# Side-chain swaps in a minibinder against a phage tail tube protein

Target, a phage tail tube protein from the FCB group (possibly a single domain): MADFDDVGGVFELKVNGVLYNLKGQPTIELGGPTREPVLGPDGRLHGYKVVGNNPGKISGTITDTNSLDLVELQQLKDATVTVQKPNGKTVVLDHACFSIVASESGEEGEVSFEFQGPPAKEQK

Starting binder, 91 residues: SLRRLRKLSKKDFERLYRAVRKPARRLGVSEIDARNLVMILYLENRKMARRGETEDAFDRAIQEMIARFKDPKLKRIFKLAYRVHKRRYMN

Predicted starting complex, target first:
């Protein structure tokens, strides 16, 4: 088994507990509040205000899929998506919407995907 | 038909989606789900068309996929998408 330290490591994707084969590294956006500085009349920082709340997103490419796998995946509703990172931390995106990201996927059996939901959490 | 399957374009995908959008909404099938259903049909079309497969072979593949849907609303919209595909792009 190859050591994954210097090549970006191994990411594991599960959707409702079912393991899917990632091609390469997924993109993870935890989401959450966007803050902007609040300056006082003297130009000094008084604090921060929340100006947005961003969705959690996990996207990437899965491989070794066939059309029947996509039918099964399509029927999963309100998904819990987890990504195990090589550093041992796990990203959890609950209540996710699944989308097959259309495009000319490169090779047969490769499907680009995106899950979106409320802000994701990273667990130790 | 033993004709070779016509490869769908991205514009064809959008036309198929637009054809099922209202029926999907009326059945309570979300926009995301409706798009995914059409995408599944689209991806299988492009795979089989790239391989030079016939319309009959494509029909058999799609019928197998239809049989695997358990959610009756998703199945119904997927079948509608395929019916539109046949009407517009197949003999």
């Amino acid at each position: 088994m190859a050591d994954f330290d210097d090549v970006g490591g191994v990411f594991e994707l599960k959707v409702n507990g079912v393991l899917y084969n990632l091609k390469g590294q997924p993109t993870i956006e935890l989401g959450g509040p966007t803050r902007e500085p609040v300056l006082g009349p003297d130009g000094r920082l008084h604090g921060y205000k929340v100006v947005g709340n961003n969705p959690g997103k996990i996207s990437g490419t899965i491989t070794d899929t066939n059309s029947l796998d996509l039918v099964e995946l399509q029927q999963l509703k309100d998904a819990t998506v987890t990504v195990q990172k090589p550093n041992g931390k796990t990203v959890v995106l609950d209540h996710a919407c699944f989308s097959i990201v259309a495009s000319e996927s490169g090779e047969e059996g490769e499907v680009s995907f995106e899950f979106q939901g409320p802000p994701a959490k990273e667990q130790k | 038909s033993l004709r070779r399957l016509r490869k769908l374009s991205k514009k064809d995908f959008e036309r198929l989606y637009r054809a099922v959008r209202k029926p999907a909404r009326r059945l309570g099938v979300s926009e995301i789900d409706a798009r995914n259903l059409v995408m599944i049909l689209y991806l299988e079309n492009r795979k089989m068309a790239r391989r030079g497969e016939t319309e009959d072979a494509f029909d058999r593949a799609i019928q197998e996929m239809i049989a695997r849907f358990k959610d009756p609303k998703l199945k119904r919209i997927f079948k509608l998408a395929y019916r539109v595909h046949k009407r517009r792009y197949m003999n």

The site on the target combines a helical stretch from Ser67 to Gln75, a strand from Cys97 to Ile100, and loop residues including Lys77, Ala102 and Glu108. The starting binder meets it with helices 2 and 3, the following loop and the start of helix 4. Every structure here, and every gain, loss or tie, is computed rather than measured. Each variant is built on and compared with the current lead, initially the starting binder.

## Asn36→Met and Arg51→Asn

In binder helix 2, Asn36 hydrogen-bonds to target Gln74 and the backbone of Phe98 and Ile100, while Arg51 forms a salt bridge with target Glu108. The variant underperforms in silico. Met36 lies against Gln74 and the strand without hydrogen bonding, and Asn51 has no lasting contact. Either loss of polar pairing could be responsible.

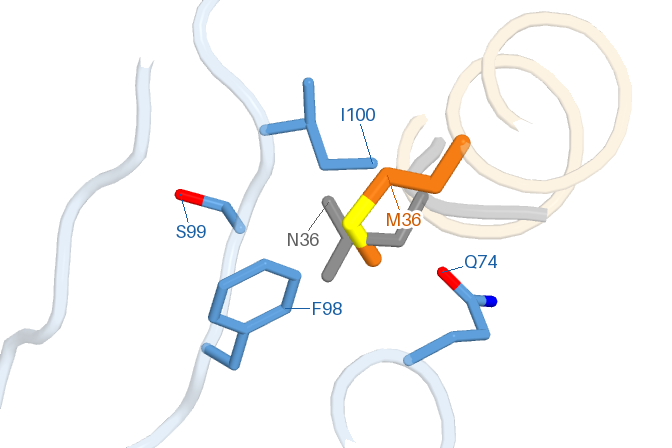
Asn36→Met beside target Gln74 and Phe98 to Ile100, with the old side chain gray, the new one orange and target residues blue. Each close-up shows one of several predicted models, with close polar atoms joined by dashes; the text follows the consensus of the predictions, so the two can differ.

## Asn36→Leu and Leu43→Pro

These swaps replace the same asparagine and helix 2's Leu43, which grazes target Leu70 and Ser103. Predicted binding is far weaker, and no reliable complex emerges. Leucine cannot reproduce the amide's hydrogen bonds and proline tends to break helices, so both are suspects.

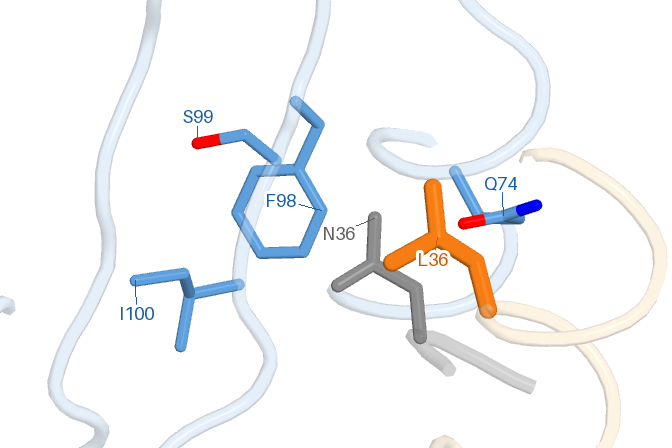
Asn36→Leu with target Gln74, Phe98, Ser99 and Ile100.

## Glu44→Ile

Binder Glu44, in helix 2, touches and hydrogen-bonds to target Ser67. Its replacement underperforms by a wide margin in silico. Ile44 still touches the serine but cannot bond to its hydroxyl, which probably wants a polar partner. Binder Arg50 gains a salt bridge to target Glu108, but Ile40, Glu64 and Asp71 each lose a target contact.

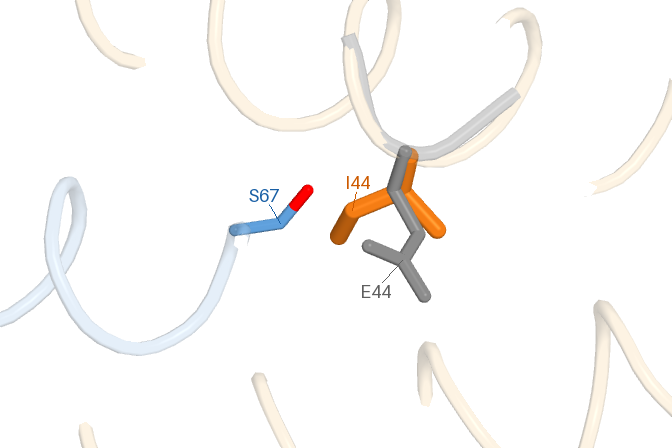
Glu44→Ile near target Ser67, with the earlier binder overlaid on the new pose.

## Phe69→Lys and Leu74→Asn

The binder's loop residue Phe69 rests against target Val71 and Gln75, and its helix 4 residue Leu74 also meets Gln75. This pair is predicted to bind much more weakly, with no dependable placement. Removing two hydrophobic side chains plausibly uncovers the target helix, though their shares cannot be separated.

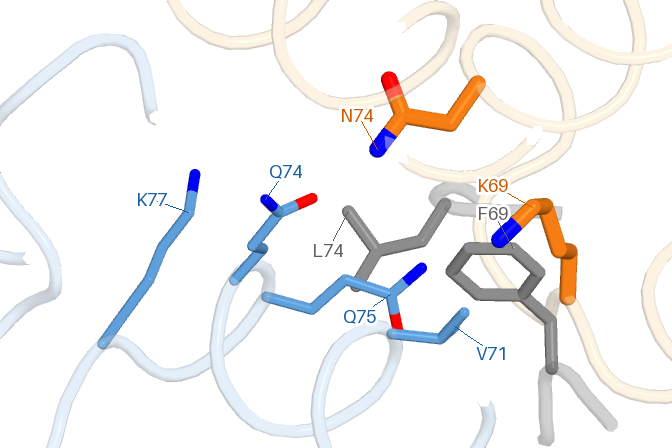
Phe69→Lys and Leu74→Asn with target Val71, Gln74, Gln75 and Lys77.

## Asp33→Glu and Lys70→Val

Asp33 in binder helix 2 hydrogen-bonds to target Gln74 through side chain and backbone, and pairs with target Lys77. Binder Lys70, in the loop, bonds to target Gln75 through its backbone. The variant outperforms the starting binder in silico and becomes the current lead, carrying both swaps forward. Glu33 and Val70 keep only the backbone bonds, so the contacts do not explain the gain.

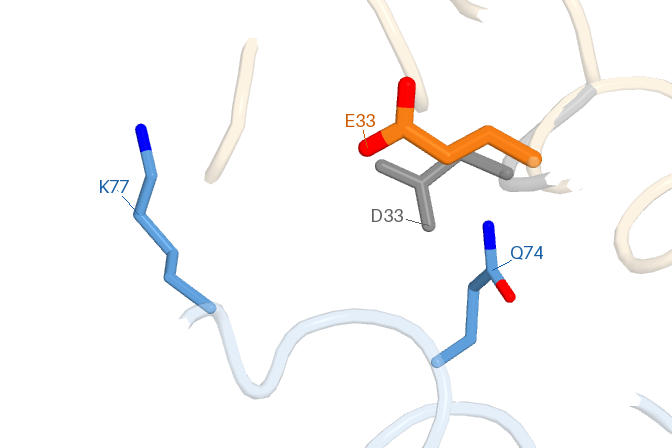
Asp33→Glu beside target Gln74 and Lys77.

## Arg50→His

Arg50, in binder helix 2, only brushes target Glu108. Predicted binding is essentially unchanged, and the current lead stays. His50 makes no persistent contact, suggesting that this edge position contributes little.

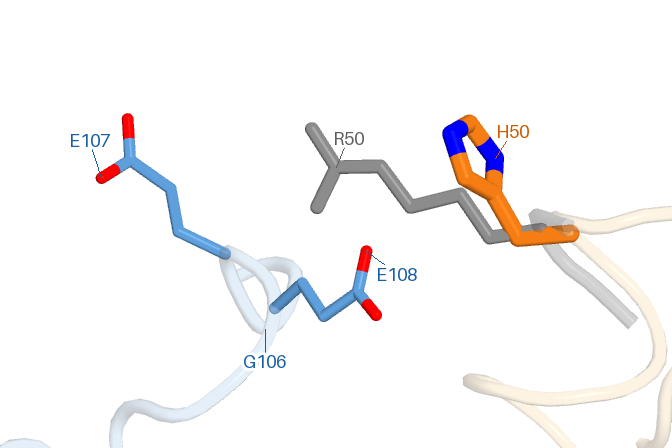
Arg50→His near target Gly106, Glu107 and Glu108.

## Glu33→Gln and Asn36→His

Binder Glu33 makes a backbone bond to target Gln74, and Asn36 links that glutamine to the target strand. In silico, the double swap underperforms badly. Gln33 scarcely reaches Gln74, while His36 bonds to Gln74 and the Ile100 backbone but misses Phe98. The ring may fit poorly, although the lost charge at binder position 33 could also matter.

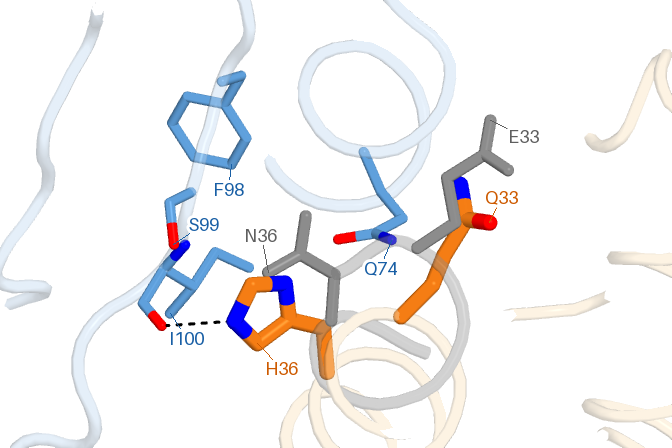
Glu33→Gln and Asn36→His with target Gln74, Phe98, Ser99 and Ile100.

## Arg68→Trp

In binder helix 3, Arg68 touches target Leu68, forms a salt bridge with Glu72 and makes a backbone bond to Gln75. Tryptophan here is predicted to bind far more weakly. The binder shifts, Trp68 finds no stable partner, and binder Glu64 loses target Leu68. The bulky indole may not fit the original arrangement.

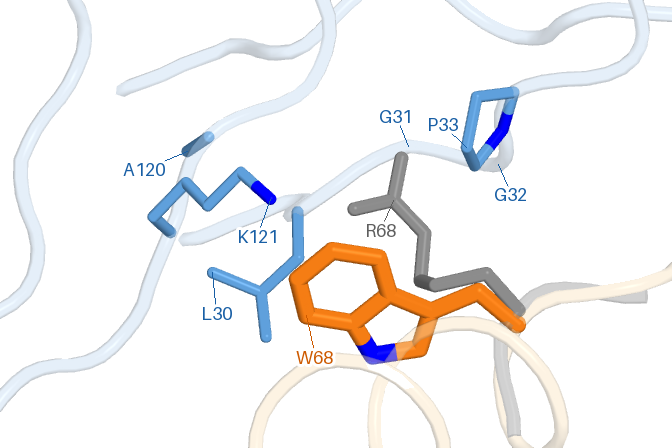
Arg68→Trp with target Leu30 to Pro33, Ala120 and Lys121, the earlier binder overlaid on the new pose.

## Leu37→Gly and Asp71→Gln

Leu37 in binder helix 2 contacts target Gln74, and the binder loop's Asp71 bonds through its backbone to target Gln75. The result is a computed tie, so neither swap is kept. Gly37 loses its contact, while Gln71 adds a bond to the Gln75 backbone. Binder Glu33 and Asn36 lose their bonds to Gln74, and Asn36 its bond to Phe98, but new packing appears at target Ile100 and Val101. These changes may offset one another.

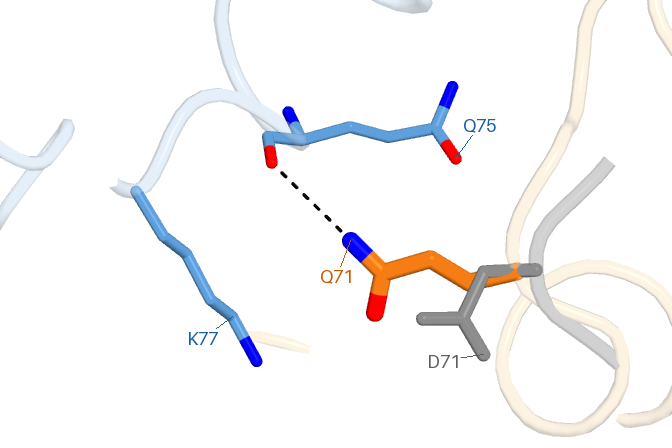
Asp71→Gln beside target Gln75 and Lys77.

## Asn36→Gln

This swap lengthens by one carbon the binder amide that bonds to target Gln74 and the strand backbone. Modelled binding weakens sharply. Gln36 bonds to target Gln74 and Ser99 but loses the backbone bonds to Phe98 and Ile100, and binder Glu33, Leu37 and Met39 each lose a contact. Together with the other swaps here, this suggests that asparagine's short reach matters as well as its polarity.

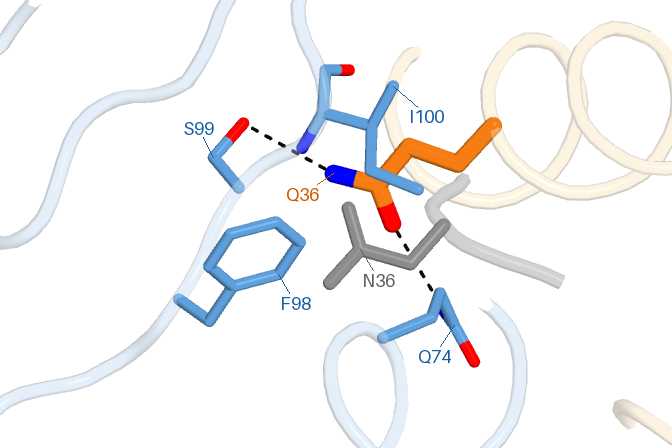
Asn36→Gln with target Gln74, Phe98, Ser99 and Ile100.

## Glu64→Asn

Glu64 in binder helix 3 leans against target Leu68. The variant underperforms the current lead in silico. Asn64 hardly meets the leucine, probably because it is shorter, and asparagine is also less suited to helices.

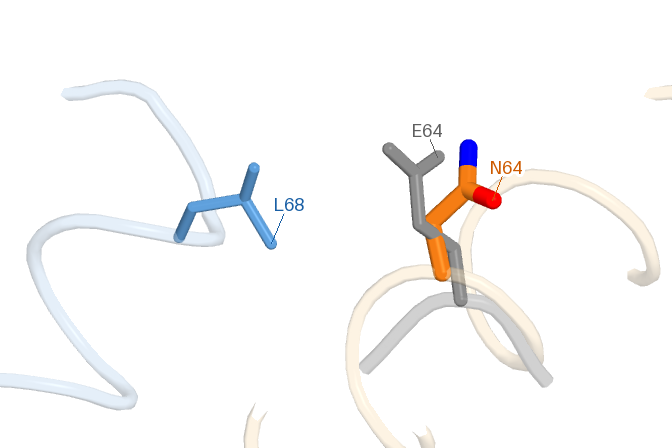
Glu64→Asn beside target Leu68.

## Ile32→Tyr and Phe69→Gln

Binder Ile32, in helix 2, sits against target Cys97, while Phe69 covers target Val71 and Gln75. Predicted affinity falls steeply, and the binder has no well-defined position. Tyrosine might crowd the strand, or glutamine might poorly replace the nonpolar ring.

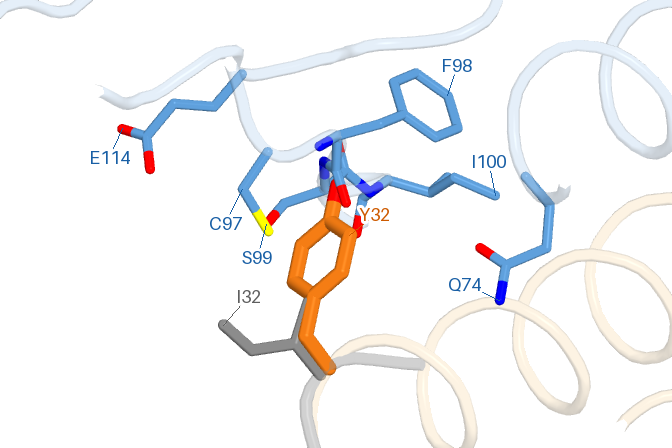
Ile32→Tyr with target Gln74, Cys97 to Ile100 and Glu114, the variant overlaid on the earlier pose.

## Phe69→Asn

Here the binder ring over target Val71 and Gln75 is replaced alone. The variant is predicted to bind much more weakly. Asn69 only skims target Val71, Gln74 and Gln75, and binder Glu33 and Asn36 lose their bonds to Gln74. All three polar replacements are consistent with a need for a large hydrophobic group, and this one isolates the effect.

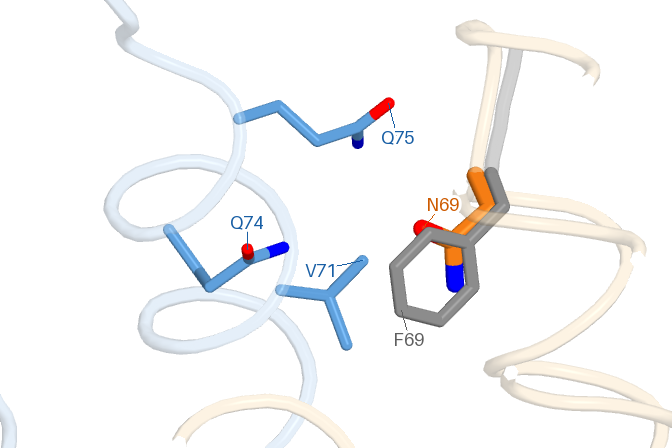
Phe69→Asn with target Val71, Gln74 and Gln75.

## Ile40→Lys

From binder helix 2, Ile40 nestles among target Leu70, Val71, Gln74 and Ile100. Lysine underperforms heavily in silico and yields no credible complex. The likely cause is the cost of burying a charge in a mostly nonpolar patch.

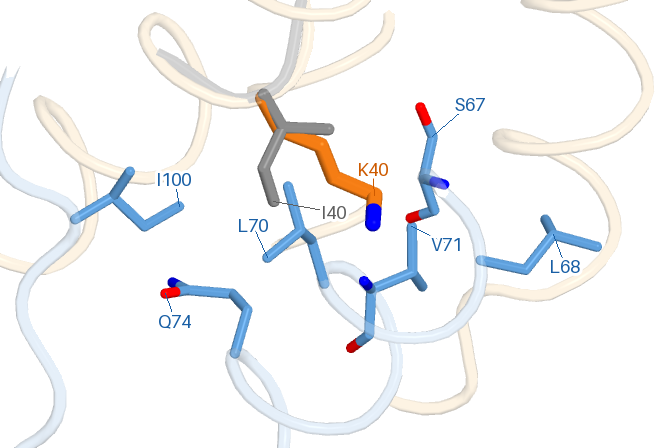
Ile40→Lys with target Ser67, Leu68, Leu70, Val71, Gln74 and Ile100, the variant overlaid on the earlier pose.

## Leu74→Tyr

Binder Leu74, in helix 4, contacts only target Gln75. The variant is predicted to bind more tightly and becomes the current lead. Tyr74 spans target Gln74, Gln75 and Lys77, and its broad ring probably suits the carbon stems of these polar side chains. The gain comes despite binder Lys73 now lying near the like-charged target Lys77.

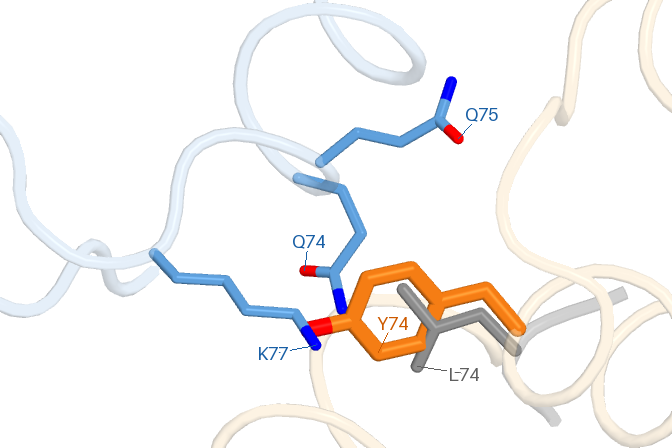
Leu74→Tyr with target Gln74, Gln75 and Lys77.

## Met65→Ile and Val70→Arg

Met65 in binder helix 3 touches target Ser67 and Val71, and binder Val70 makes a backbone bond to target Gln75. Together the swaps underperform severely in silico, leaving the docking uncertain. Branched isoleucine may lack methionine's flexible reach, or arginine may undo whatever valine contributes to the loop. Neither is tested alone.

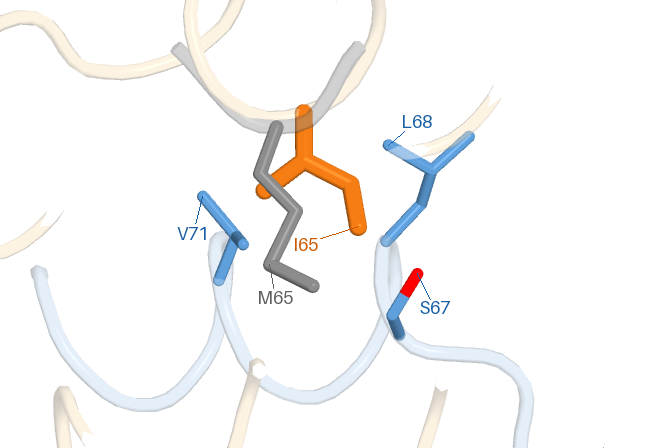
Met65→Ile with target Ser67, Leu68 and Val71.

## Arg51→Lys

Binder Arg51 forms the salt bridge to target Glu108. Lysine performs about equally in silico and is not adopted. Lys51 holds no steady contact and binder Glu33 loses its bond to target Gln74, while Ile32 and Asn36 gain contact with target Ser99. The bridge appears dispensable, hinting that Asn36→Met was the costlier partner of Arg51→Asn.

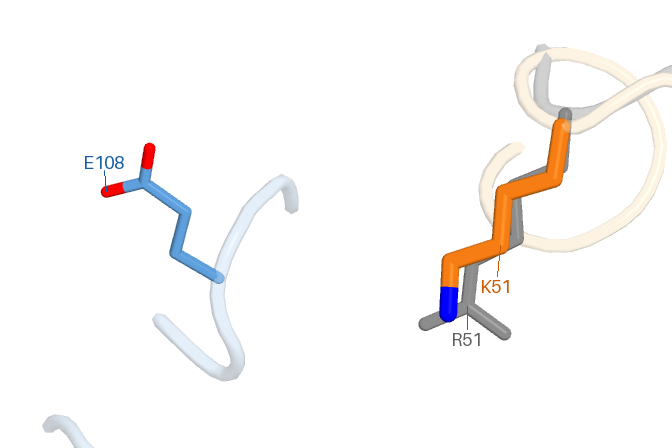
Arg51→Lys near target Glu108.

## Ser9→Thr and Arg68→His

Binder Ser9 lies in a loop with no regular target contact. Arg68 now touches target Leu68, Val71 and Glu72, with a salt bridge to Glu72 and a backbone bond to Gln75. Predicted binding holds level, and the current lead is retained. Thr9 stays clear of the target, while His68 keeps the Leu68 contact and the backbone bond, which may be enough.

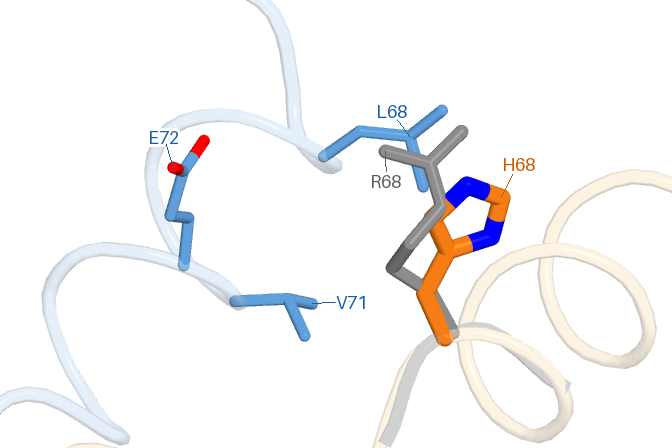
Arg68→His with target Leu68, Val71 and Glu72.

## Arg68→His

The binder arginine that pairs with target Glu72 is now swapped without Ser9→Thr. Computed performance again matches the current lead, which stays. His68 retains target Leu68 and Gln75, and binder Ile32 gains contact with target Ser99. Losing the salt bridge seems to cost little, so tryptophan's penalty more likely comes from bulk.

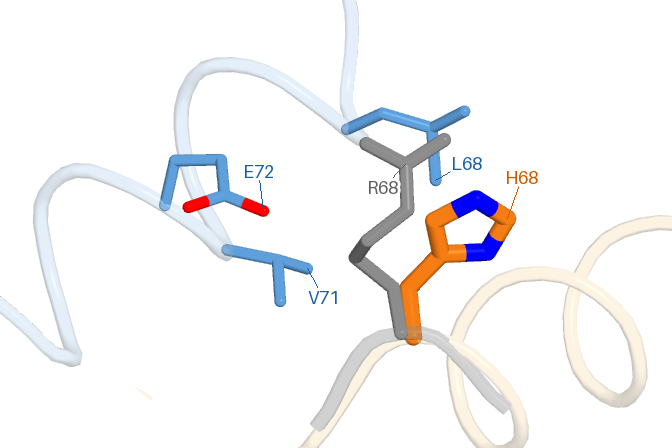
Arg68→His as a single swap, beside target Leu68, Val71 and Glu72.

## The resulting design

The best design carries Asp33→Glu, Lys70→Val and Leu74→Tyr. It far outperforms the starting binder in silico, and its interface is predicted with confidence.

Final sequence: SLRRLRKLSKKDFERLYRAVRKPARRLGVSEIEARNLVMILYLENRKMARRGETEDAFDRAIQEMIARFVDPKYKRIFKLAYRVHKRRYMN

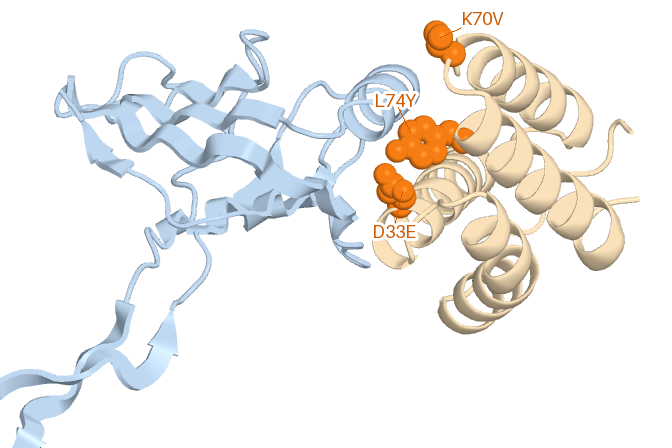
The final complex, with the target pale blue, the binder pale orange and side chains that differ from the start as orange spheres.

## What the predictions favor

The predictions favor hydrophobic cover for the target helix, with binder Ile40 against target Leu70, Val71 and Ile100, and Phe69 over Val71 and Gln75. At binder position 74, tyrosine's wider contact with target Gln74, Gln75 and Lys77 is preferred to leucine's.

Around this core, they favor a short amide at binder position 36 to reach the target strand's backbone, a hydrogen-bonding glutamate at 44 for target Ser67, and a side chain at 64 long enough to meet target Leu68. Glu33 and Val70 are supported only as a pair, and Met65 is worth keeping on weaker evidence.

The salt bridges from binder positions 51 and 68 look optional, and position 50 tolerates histidine. The swaps to avoid put charge at binder position 40, polar residues at 69, a nonpolar residue at 44, longer side chains at 36 or tryptophan at 68.